Changing a nanobody against a HEPN domain protein

The target was a SAV-6107-like HEPN domain-containing protein from unclassified Candidatus Rokubacteria, possibly one domain of a longer chain. The site was a largely helical surface rich in charged residues, especially glutamates.

Target sequence: MRDRLRVVDRSLKDATVTAISDDLRFQTAYEAALQLATIVLAAAGYRSTAQRGHHWVAFEALAEILGPDHREVADYLQQAKDKRHRSHYDAVGEIAESEVKELVVEVRKLKSTVLGWLRQRYPRLAP

Starting nanobody, 113 residues: EVQLVESGGGVVQPGGSLRLSCVASRIDFSEDGFAWYRQTPGNQRDWLATIRVGGWTYYADSVKGRFTVSRDNAKNTVYLQMNSLRPEDTALYYCRDKLYGYWGQGTLVTVSS

Predicted starting complex, target first:
């Protein structure tokens, strides 16, 4: 739990470094989102797997575990997952700086939500 | 300070259409996403639709296929096209920006036979 939160904090900091490409900044912020979703899964007693599609399962679980108010951000993160994959293989999918900024803001909001949820439901796991 | 102003609400018969507008000022519009909500008396605001920076759209199940969100970055305006309106769509409709969470004042839509 705490090790994953340290990765989140480091990834959010690294995603603000403008000396590196926007694609790498997006990838880094995306990894923080995945870690936060994994924290929610683990705290609720689900096992994270290394199978293909575990990113999809992690983001679907956000809305199921945190509640329906989080369906929109879960769908957004599914789209971010797909956009990250496409940018690896196709110049058409290049990541704009505005999209990096948007993802960083959403991941910061998600971090606050997850920490609040942990403190309320699983206080021993909260930092 | 950010200002969001909705317009285009009114009275319409069931099955009719309306187009709502939300004009944003004092905001970097192209760097922000926007969402539409609605509220009936005594209830919380219900999320309806979102349009993100890259133009991607997301809809609540209750409005999929009937409502379309769009944006015009040159006019700092978000639109909600509402088709096949039903009496249960009667509500006060709000826009909200995603980055900062400001709300507009709302525009009233009444669907009555």
């Amino acid at each position: 739990m705490r090790d994953r939160l340290r990765v989140v904090d480091r990834s959010l900091k690294d995603a603000t470094v403008t000396a590196i490409s926007d694609d790498l900044r997006f990838q880094t912020a995306y990894e923080a989102a995945l870690q936060l979703a994994t924290i929610v899964l683990a705290a609720a007693g689900y096992r994270s797997t290394a199978q293909r599609g575990h990113h999809w399962v992690a983001f679907e679980a956000l809305a199921e575990i945190l509640g329906p108010d989080h369906r929109e951000v879960a769908d957004y993160l599914q789209q971010a997952k797909d956009k990250r994959h496409r940018s690896h293989y196709d110049a058409v999918g290049e990541i704009a700086e505005s999209e990096v900024k948007e993802l960083v803001v959403e991941v910061r909001k998600l971090k606050s939500t997850v920490l609040g949820w942990l403190r309320q439901r699983y206080p021993r796991l909260a930092p | 300070e950010v200002q969001l102003v909705e317009s285009g609400g009114g009275v319409v018969q069931p099955g009719g259409s309306l187009r709502l507008s939300c004009v944003a000022s004092r905001i970097d519009f192209s760097e922000d996403g926007f969402a539409w909500y609605r509220q009936t008396p005594g209830n919380q605001r219900d999320w309806l639709a979102t349009i993100r920076v890259g133009g991607w759209t997301y809809y609540a199940d209750s409005v999929k296929g009937r409502f379309t969100v769009s944006r015009d970055n040159a006019k700092n305006t978000v639109y909600l096209q509402m088709n096949s309106l039903r009496p249960e769509d009667t509500a006060l409709y709000y826009c909200r920006d995603k980055l900062y969470g400001y709300w507009g004042q709302g525009t009233l839509v009444t669907v009555s036979s």

Numbering ran sequentially along each chain, with no antibody scheme. Every structure and outcome here came from a predictive model, and none was confirmed by experiment.

At the start, the binder's CDR2 supplied most of the contacts. Its Arg52 formed salt bridges with the target's Glu72, Glu102 and Glu106, flanked by Thr50, Val53, Trp56 and Tyr58. Glu31 in CDR1, Trp47 in the framework, and Lys98 and Leu99 in CDR3 completed the binder's side. Each mutant was made from, and compared with, the best design so far, called the parent.

1. G33R/Y58F sent computed binding sharply down. In the parent, Gly33 had grazed the target's Glu102, and Tyr58 had rested on its Asp75 and Tyr76. The mutant could not be placed reliably. Arginine might suit a nearby glutamate, but it needs far more room than glycine, and phenylalanine lacks a hydroxyl to offer polar neighbours. Either change could have been responsible.

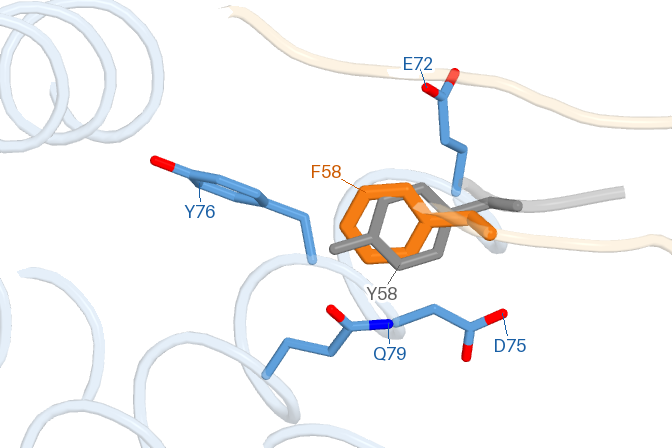
Y58F near the target's Glu72, Asp75, Tyr76 and Gln79, with the old side chain gray, the new one orange and target residues blue. The close-ups each come from a single predicted structure, whose polar contacts are dashed; the text follows the consensus of the predictions, so the two can differ.

2. With R52Y/V53Y/Y58I, computed binding went far down, and the model found no convincing arrangement. Tyrosine could not reproduce the three salt bridges of the binder's Arg52. A second tyrosine replaced the compact Val53, which had sat against the target's Ser98 and Glu102, while position 58 lost its ring. Much of the CDR2 surface had been reshaped at once.

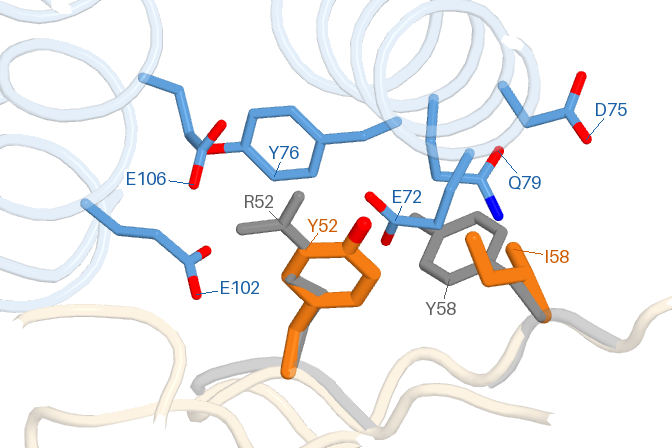
R52Y and Y58I laid onto the parent's pose, near the target's Glu72, Asp75, Tyr76, Glu102 and Glu106.

3. T50A/Y100F brought computed binding down. The binder's Ala50 still lay against the target's Glu72, as threonine had, while Phe100 no longer kept Tyr100's faint contact with target Lys101. Both changes removed a hydroxyl beside a charged residue, which may have been the cost.

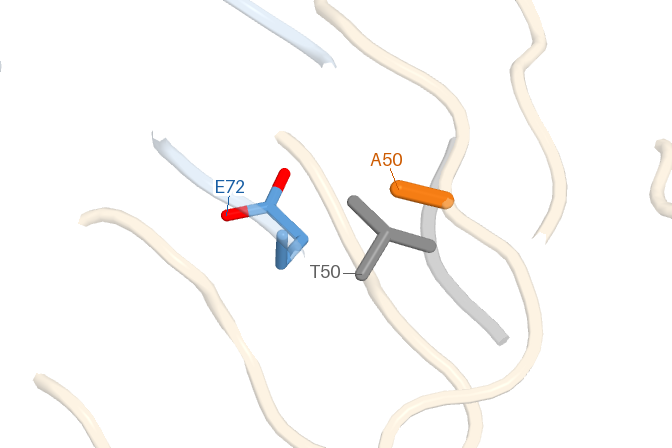
T50A beside the target's Glu72.

4. After S30Y/E31L/W56F, computed binding went down. The binder's Ser30 had made no lasting contact, Glu31 had touched the target's Ser98, and Trp56 had covered its Gln79 and Lys83. All three replacements were hydrophobic or aromatic, perhaps a poor match for so polar a surface, but the pose was too uncertain to tell.

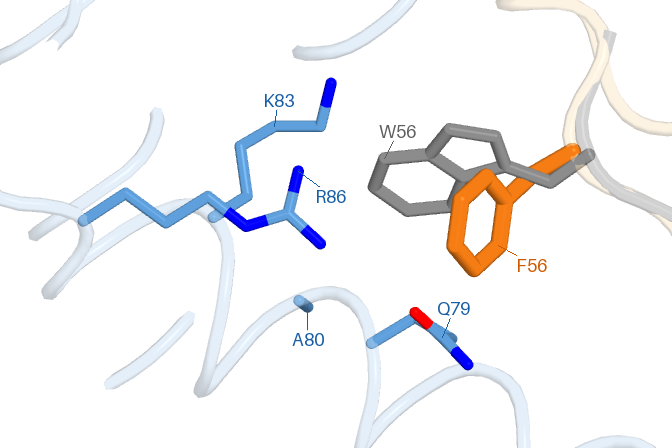
W56F with the target's Gln79, Ala80, Lys83 and Arg86.

5. V53A/W56E took computed binding a long way down, leaving no dependable pose. The binder's Val53 had leaned on the target's Ser98 and Glu102, with a backbone hydrogen bond to the latter. Alanine offered less packing surface, and glutamate, though opposite in charge to target Lys83, probably could not replace the broad face of Trp56.

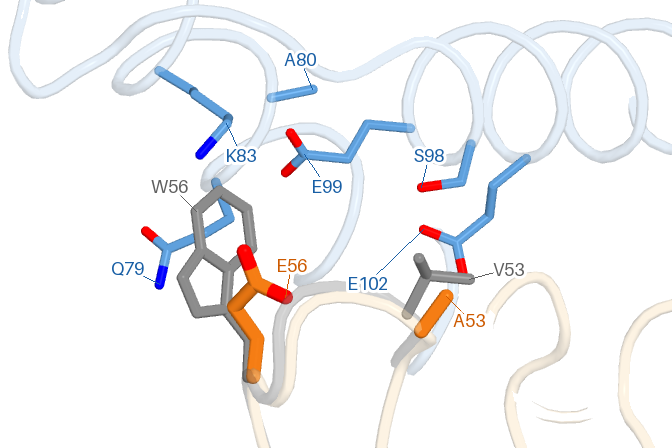
V53A and W56E laid onto the parent's pose, near the target's Gln79, Lys83, Ser98 and Glu102.

6. For S30E/G33A/V53M, computed binding went steeply down, and the binder's placement was unresolved. The binder's Gly33 and Val53 had both been near the target's Glu102, so a methyl group and a longer side chain may have crowded that spot. Glu30 also brought negative charge toward an acidic target.

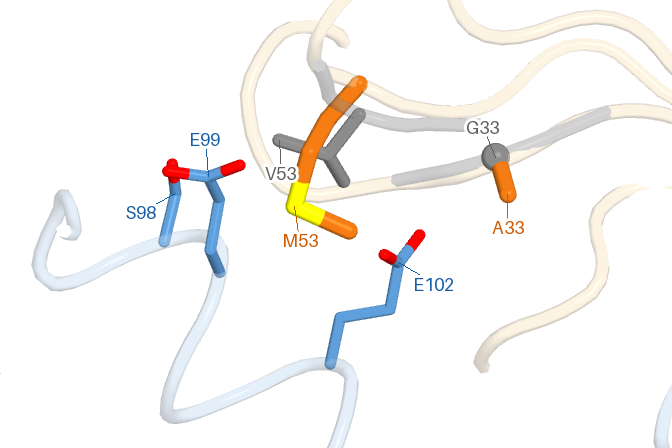
V53M and G33A laid onto the parent's pose, beside the target's Ser98, Glu99 and Glu102.

7. G54S/W56Y moved computed binding up. The binder's Tyr56 kept the contact with target Gln79, gave up Lys83 and formed a hydrogen bond to Arg86. Ser54 only skimmed target Glu99, as glycine had, but the binder's Val53 now packed against that residue, and its Leu99 reached target Lys101. The pair seemed to seat the loops more snugly. Both changes were carried forward in the new parent.

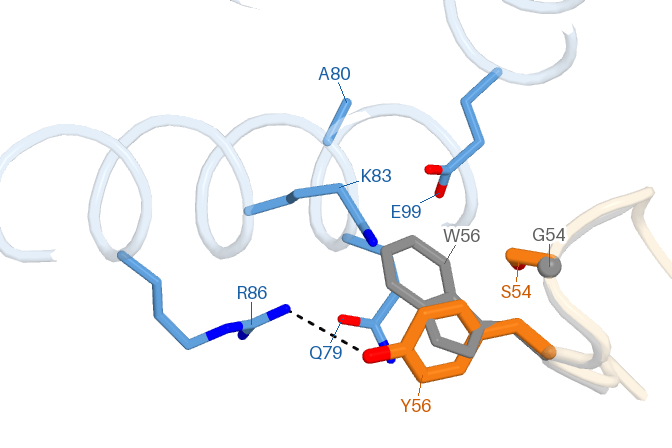
W56Y and G54S among the target's Gln79, Lys83, Arg86 and Glu99.

8. Computed binding for E31D/R52W went down. The binder's Asp31 rested on the target's Ser98, which Glu31 had only brushed in this parent. Trp52 lay against the same target residues as arginine had, Glu72, Tyr76, Glu102 and Glu106, but without the three salt bridges, and the binder's Val53 slipped off target Glu99. Here the added ring surface apparently did not repay those losses.

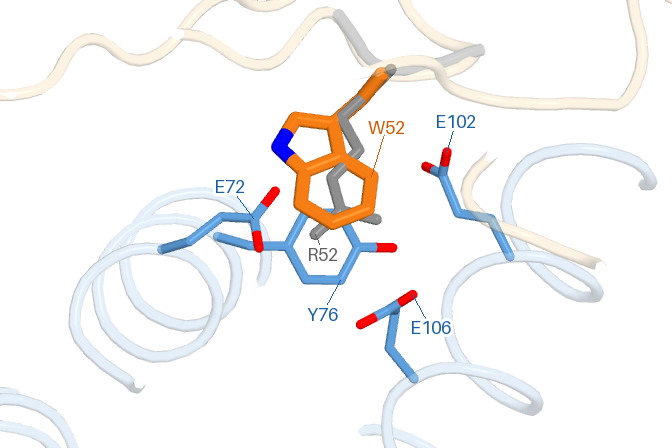
R52W amid the target's Glu72, Tyr76, Glu102 and Glu106.

9. T50H/Y56D/L99V drove computed binding far down, with no trustworthy complex. In the parent, Thr50 had hydrogen-bonded to the target's Glu72, Tyr56 had met its Gln79 and Arg86, and Leu99 had spanned its Lys101 and Val105. Histidine was bulkier than the residue it replaced, while aspartate and valine were shorter, so the fit may have suffered in three places.

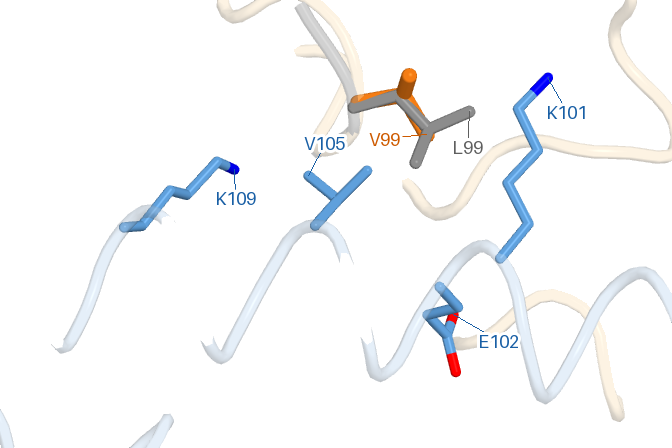
L99V laid onto the parent's pose, near the target's Lys101, Glu102, Val105 and Lys109.

10. Under E31D/R52W/S54G, computed binding went down by a wide margin. The binder's Asp31 and Trp52 made the same contacts as in mutant 8, and Val53 again lost target Glu99. Now Gly54 also drew away from the target, and the binder's Leu99 lost target Lys101. Only S54G separated this larger drop from that of mutant 8, suggesting that serine helped, perhaps by steadying the loop.

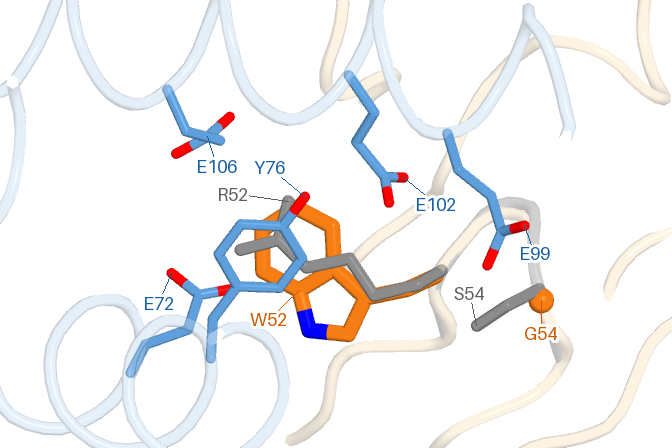
R52W and S54G with the target's Glu72, Tyr76, Glu99, Glu102 and Glu106.

11. S54T/Y56K/K98Y pushed computed binding heavily down, and no clear pose emerged. The binder's Lys98 had made a salt bridge with the target's Glu72 and a backbone hydrogen bond with its Lys109, and tyrosine could not supply the charge. Lys56 put a positive group where tyrosine had met target Arg86, while Thr54 added bulk to the loop. Both changes in charge looked unfavorable.

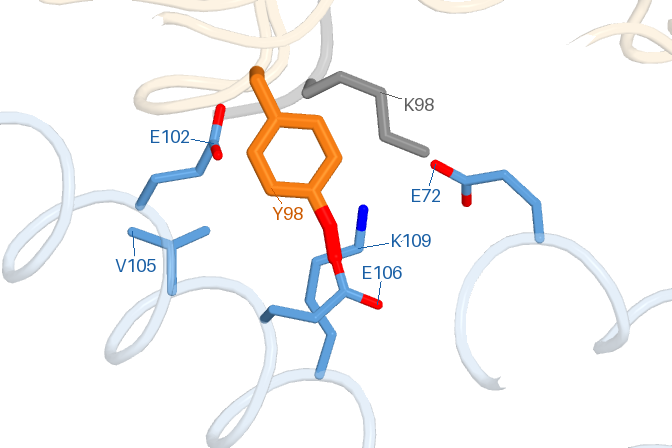
K98Y near the target's Glu72, Glu102, Val105, Glu106 and Lys109.

12. With T50L/R52Y, computed binding went down substantially. The binder's Thr50 and Arg52 had both engaged the target's Glu72, through a hydrogen bond and a salt bridge. Leucine could make neither, and tyrosine carried no charge, so that carboxylate may have been left short of partners. The model could not settle on a placement.

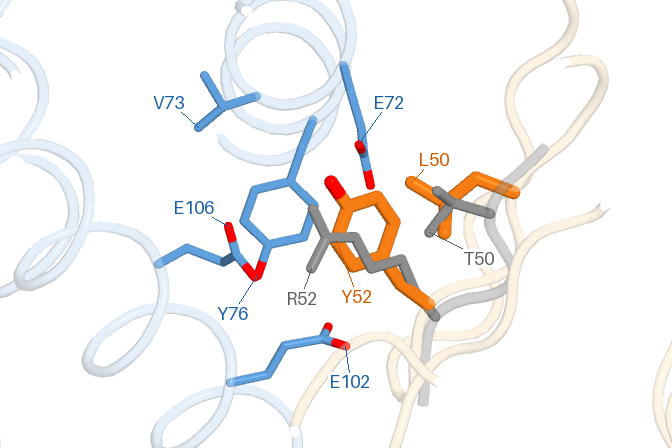
T50L and R52Y with the target's Glu72, Val73, Tyr76, Glu102 and Glu106.

13. Y58L/K98R sent computed binding far down and left the pose in doubt. The binder's Tyr58 had lain across the target's Asp75, Tyr76 and Gln79, a polar patch to which leucine offered no hydrogen bond. Arginine preserved the charge that Lys98 had presented to target Glu72, though with a larger tip. Keeping that charge was not enough in this pairing.

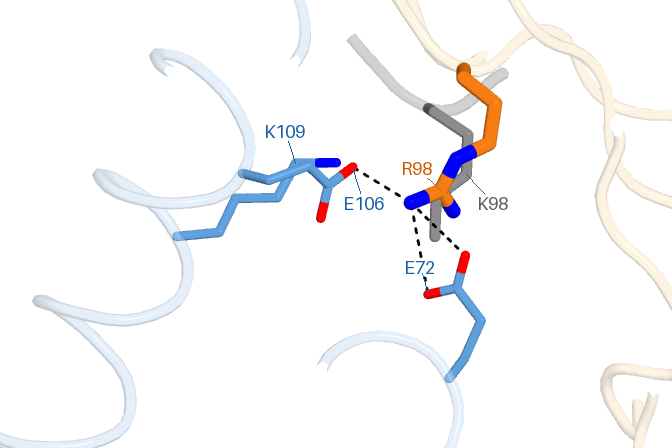
K98R beside the target's Glu72, Glu106 and Lys109.

14. Following R52L/L99H, computed binding went markedly down, without a credible bound arrangement. Leucine gave the target's three glutamates neither the charge of Arg52 nor a polar group of any kind. Histidine, meanwhile, placed a polar ring where the binder's Leu99 had met target Lys101 and Val105. Both changes plausibly mismatched their surroundings.

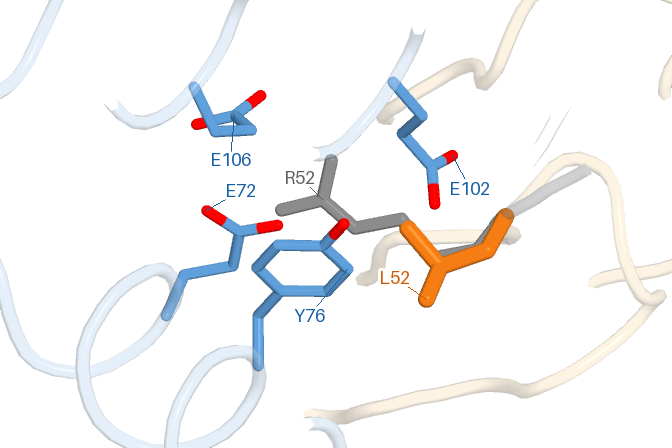
R52L laid onto the parent's pose, among the target's Glu72, Tyr76, Glu102 and Glu106.

15. E31D/R52W/Y58N took computed binding a long way up. The binder's Asp31 and Trp52 packed as in mutant 8, which differed only in lacking Y58N, so asparagine made the difference in this background. Where Tyr58 had simply rested on the target, Asn58 hydrogen-bonded to Asp75 and to the backbone of Glu72. The binder's Trp47 gained packing on target Arg71 and a hydrogen bond to Glu72, and its Lys98 added a salt bridge to target Glu106. The smaller amide may have let the binder settle closer around Trp52, with other residues serving the glutamates that arginine had left. All three changes passed into the new parent.

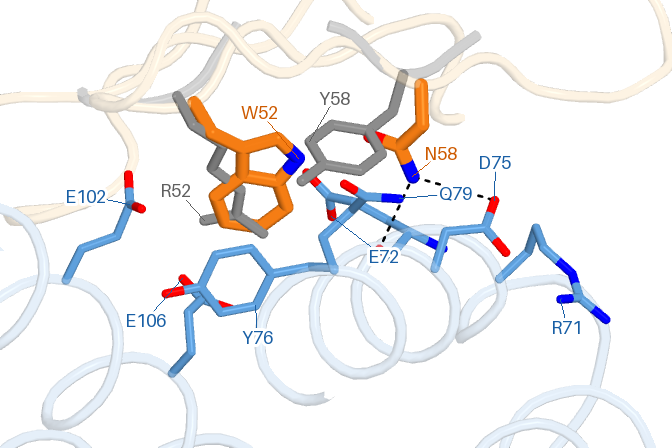
R52W and Y58N with the target's Arg71, Glu72, Asp75, Tyr76, Glu102 and Glu106.

16. T50P/L99S brought computed binding sharply down. The binder's Pro50 still touched target Glu72 but had lost threonine's hydrogen bond. Ser99 hardly reached target Val105, where leucine had covered both it and Lys101. The binder's Trp47 lost target Arg71, and its Asn58 lost the bond to the Glu72 backbone and the packing on Asp75. A new salt bridge from binder Asp31 to target Lys101 evidently did not compensate.

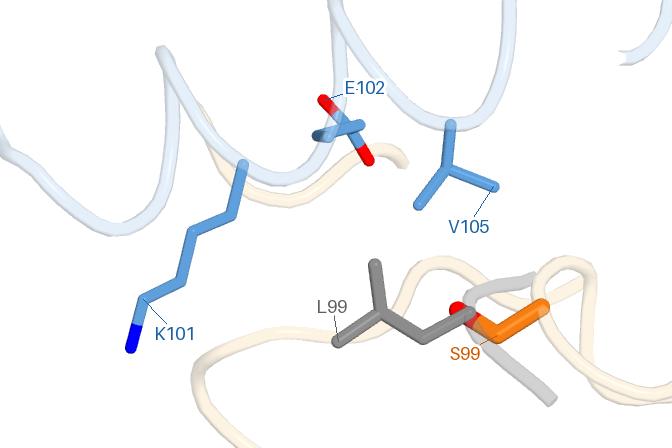
L99S beside the target's Lys101, Glu102 and Val105.

17. For G33K/L99Q, computed binding went far down, and the complex could not be modelled with confidence. Lysine might have paired with the target's Glu102, but, like arginine and alanine before it, it needed space that the binder's Gly33 had not. Glutamine put an amide where Leu99 had made a hydrophobic contact with target Val105. The two effects could not be separated.

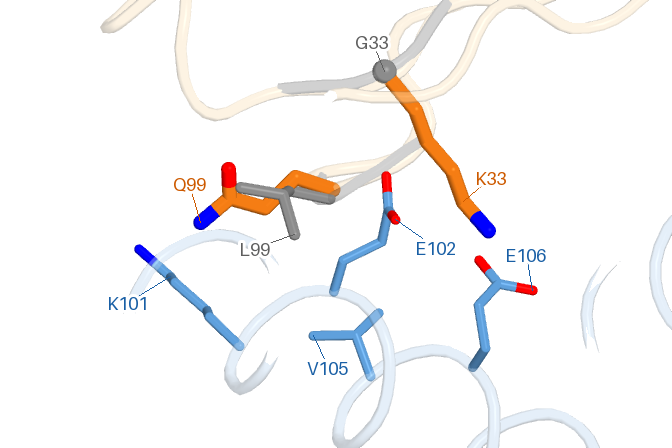
L99Q and G33K laid onto the parent's pose, near the target's Lys101, Glu102, Val105 and Glu106.

18. D31E/W52V/N58G sent computed binding steeply down, with no reliable pose. Valine was probably too small to span the four target residues under the binder's Trp52, and glycine had no side chain to make Asn58's hydrogen bonds to target Glu72 and Asp75. Position 31, beside target Ser98, merely returned to its starting residue.

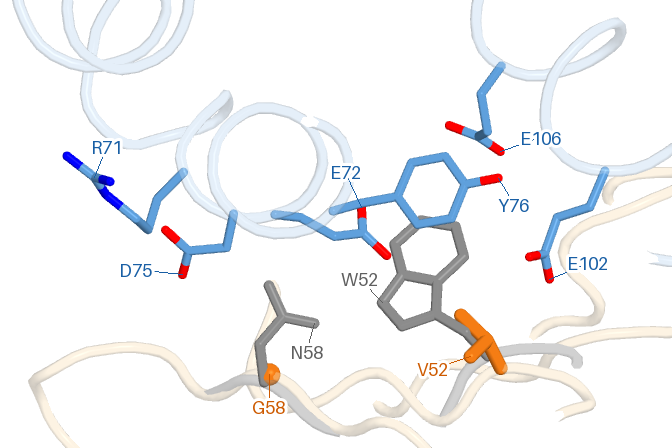
W52V and N58G laid onto the parent's pose, near the target's Glu72, Asp75, Tyr76, Glu102 and Glu106.

The best design overall was mutant 15, carrying E31D/R52W/G54S/W56Y/Y58N relative to the start. Its computed binding was far higher than the starting nanobody's, and its interface was predicted with confidence. Its Tyr56 still rested on target Gln79, although the hydrogen bond to Arg86 had not persisted, and its Tyr100 hydrogen-bonded to target Lys101.

Final sequence: EVQLVESGGGVVQPGGSLRLSCVASRIDFSDDGFAWYRQTPGNQRDWLATIWVSGYTNYADSVKGRFTVSRDNAKNTVYLQMNSLRPEDTALYYCRDKLYGYWGQGTLVTVSS

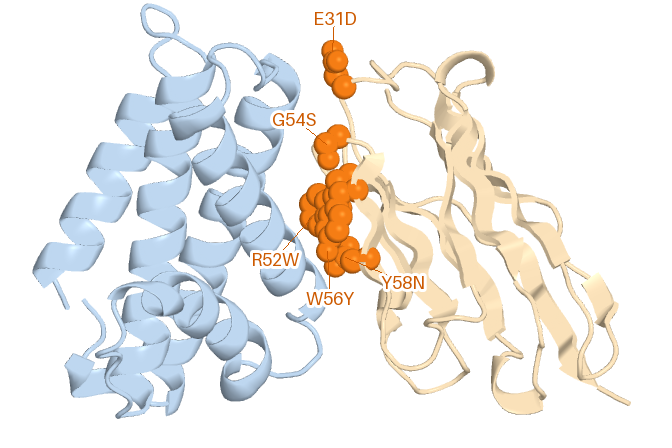
The whole final complex, with the target pale blue, the binder pale orange and side chains that differ from the start as orange spheres.

For this target, the predictions favored a binder that surrounded Glu72 with polar partners: Trp47, Thr50, a positive Lys98 that also reached target Glu106, and a small amide at 58 that also bonded to target Asp75. Binder position 52 needed a large side chain across the target's Tyr76 and neighbouring glutamates. Arginine served, and tryptophan came out ahead only in company with Asn58. Around this core, the predictions favored compact Val53 against target Glu102, serine at binder position 54, an aromatic at 56 over target Gln79, and hydrophobic Leu99 on target Val105.

The changes to avoid were any side chain at binder position 33, loss of the hydroxyl at 50, an aliphatic residue or tyrosine at 52, a charge at 56, a hydrophobic residue at 58, and a shorter or polar residue at 99. Each was tried only alongside other changes, so these remained inferences from the predictions.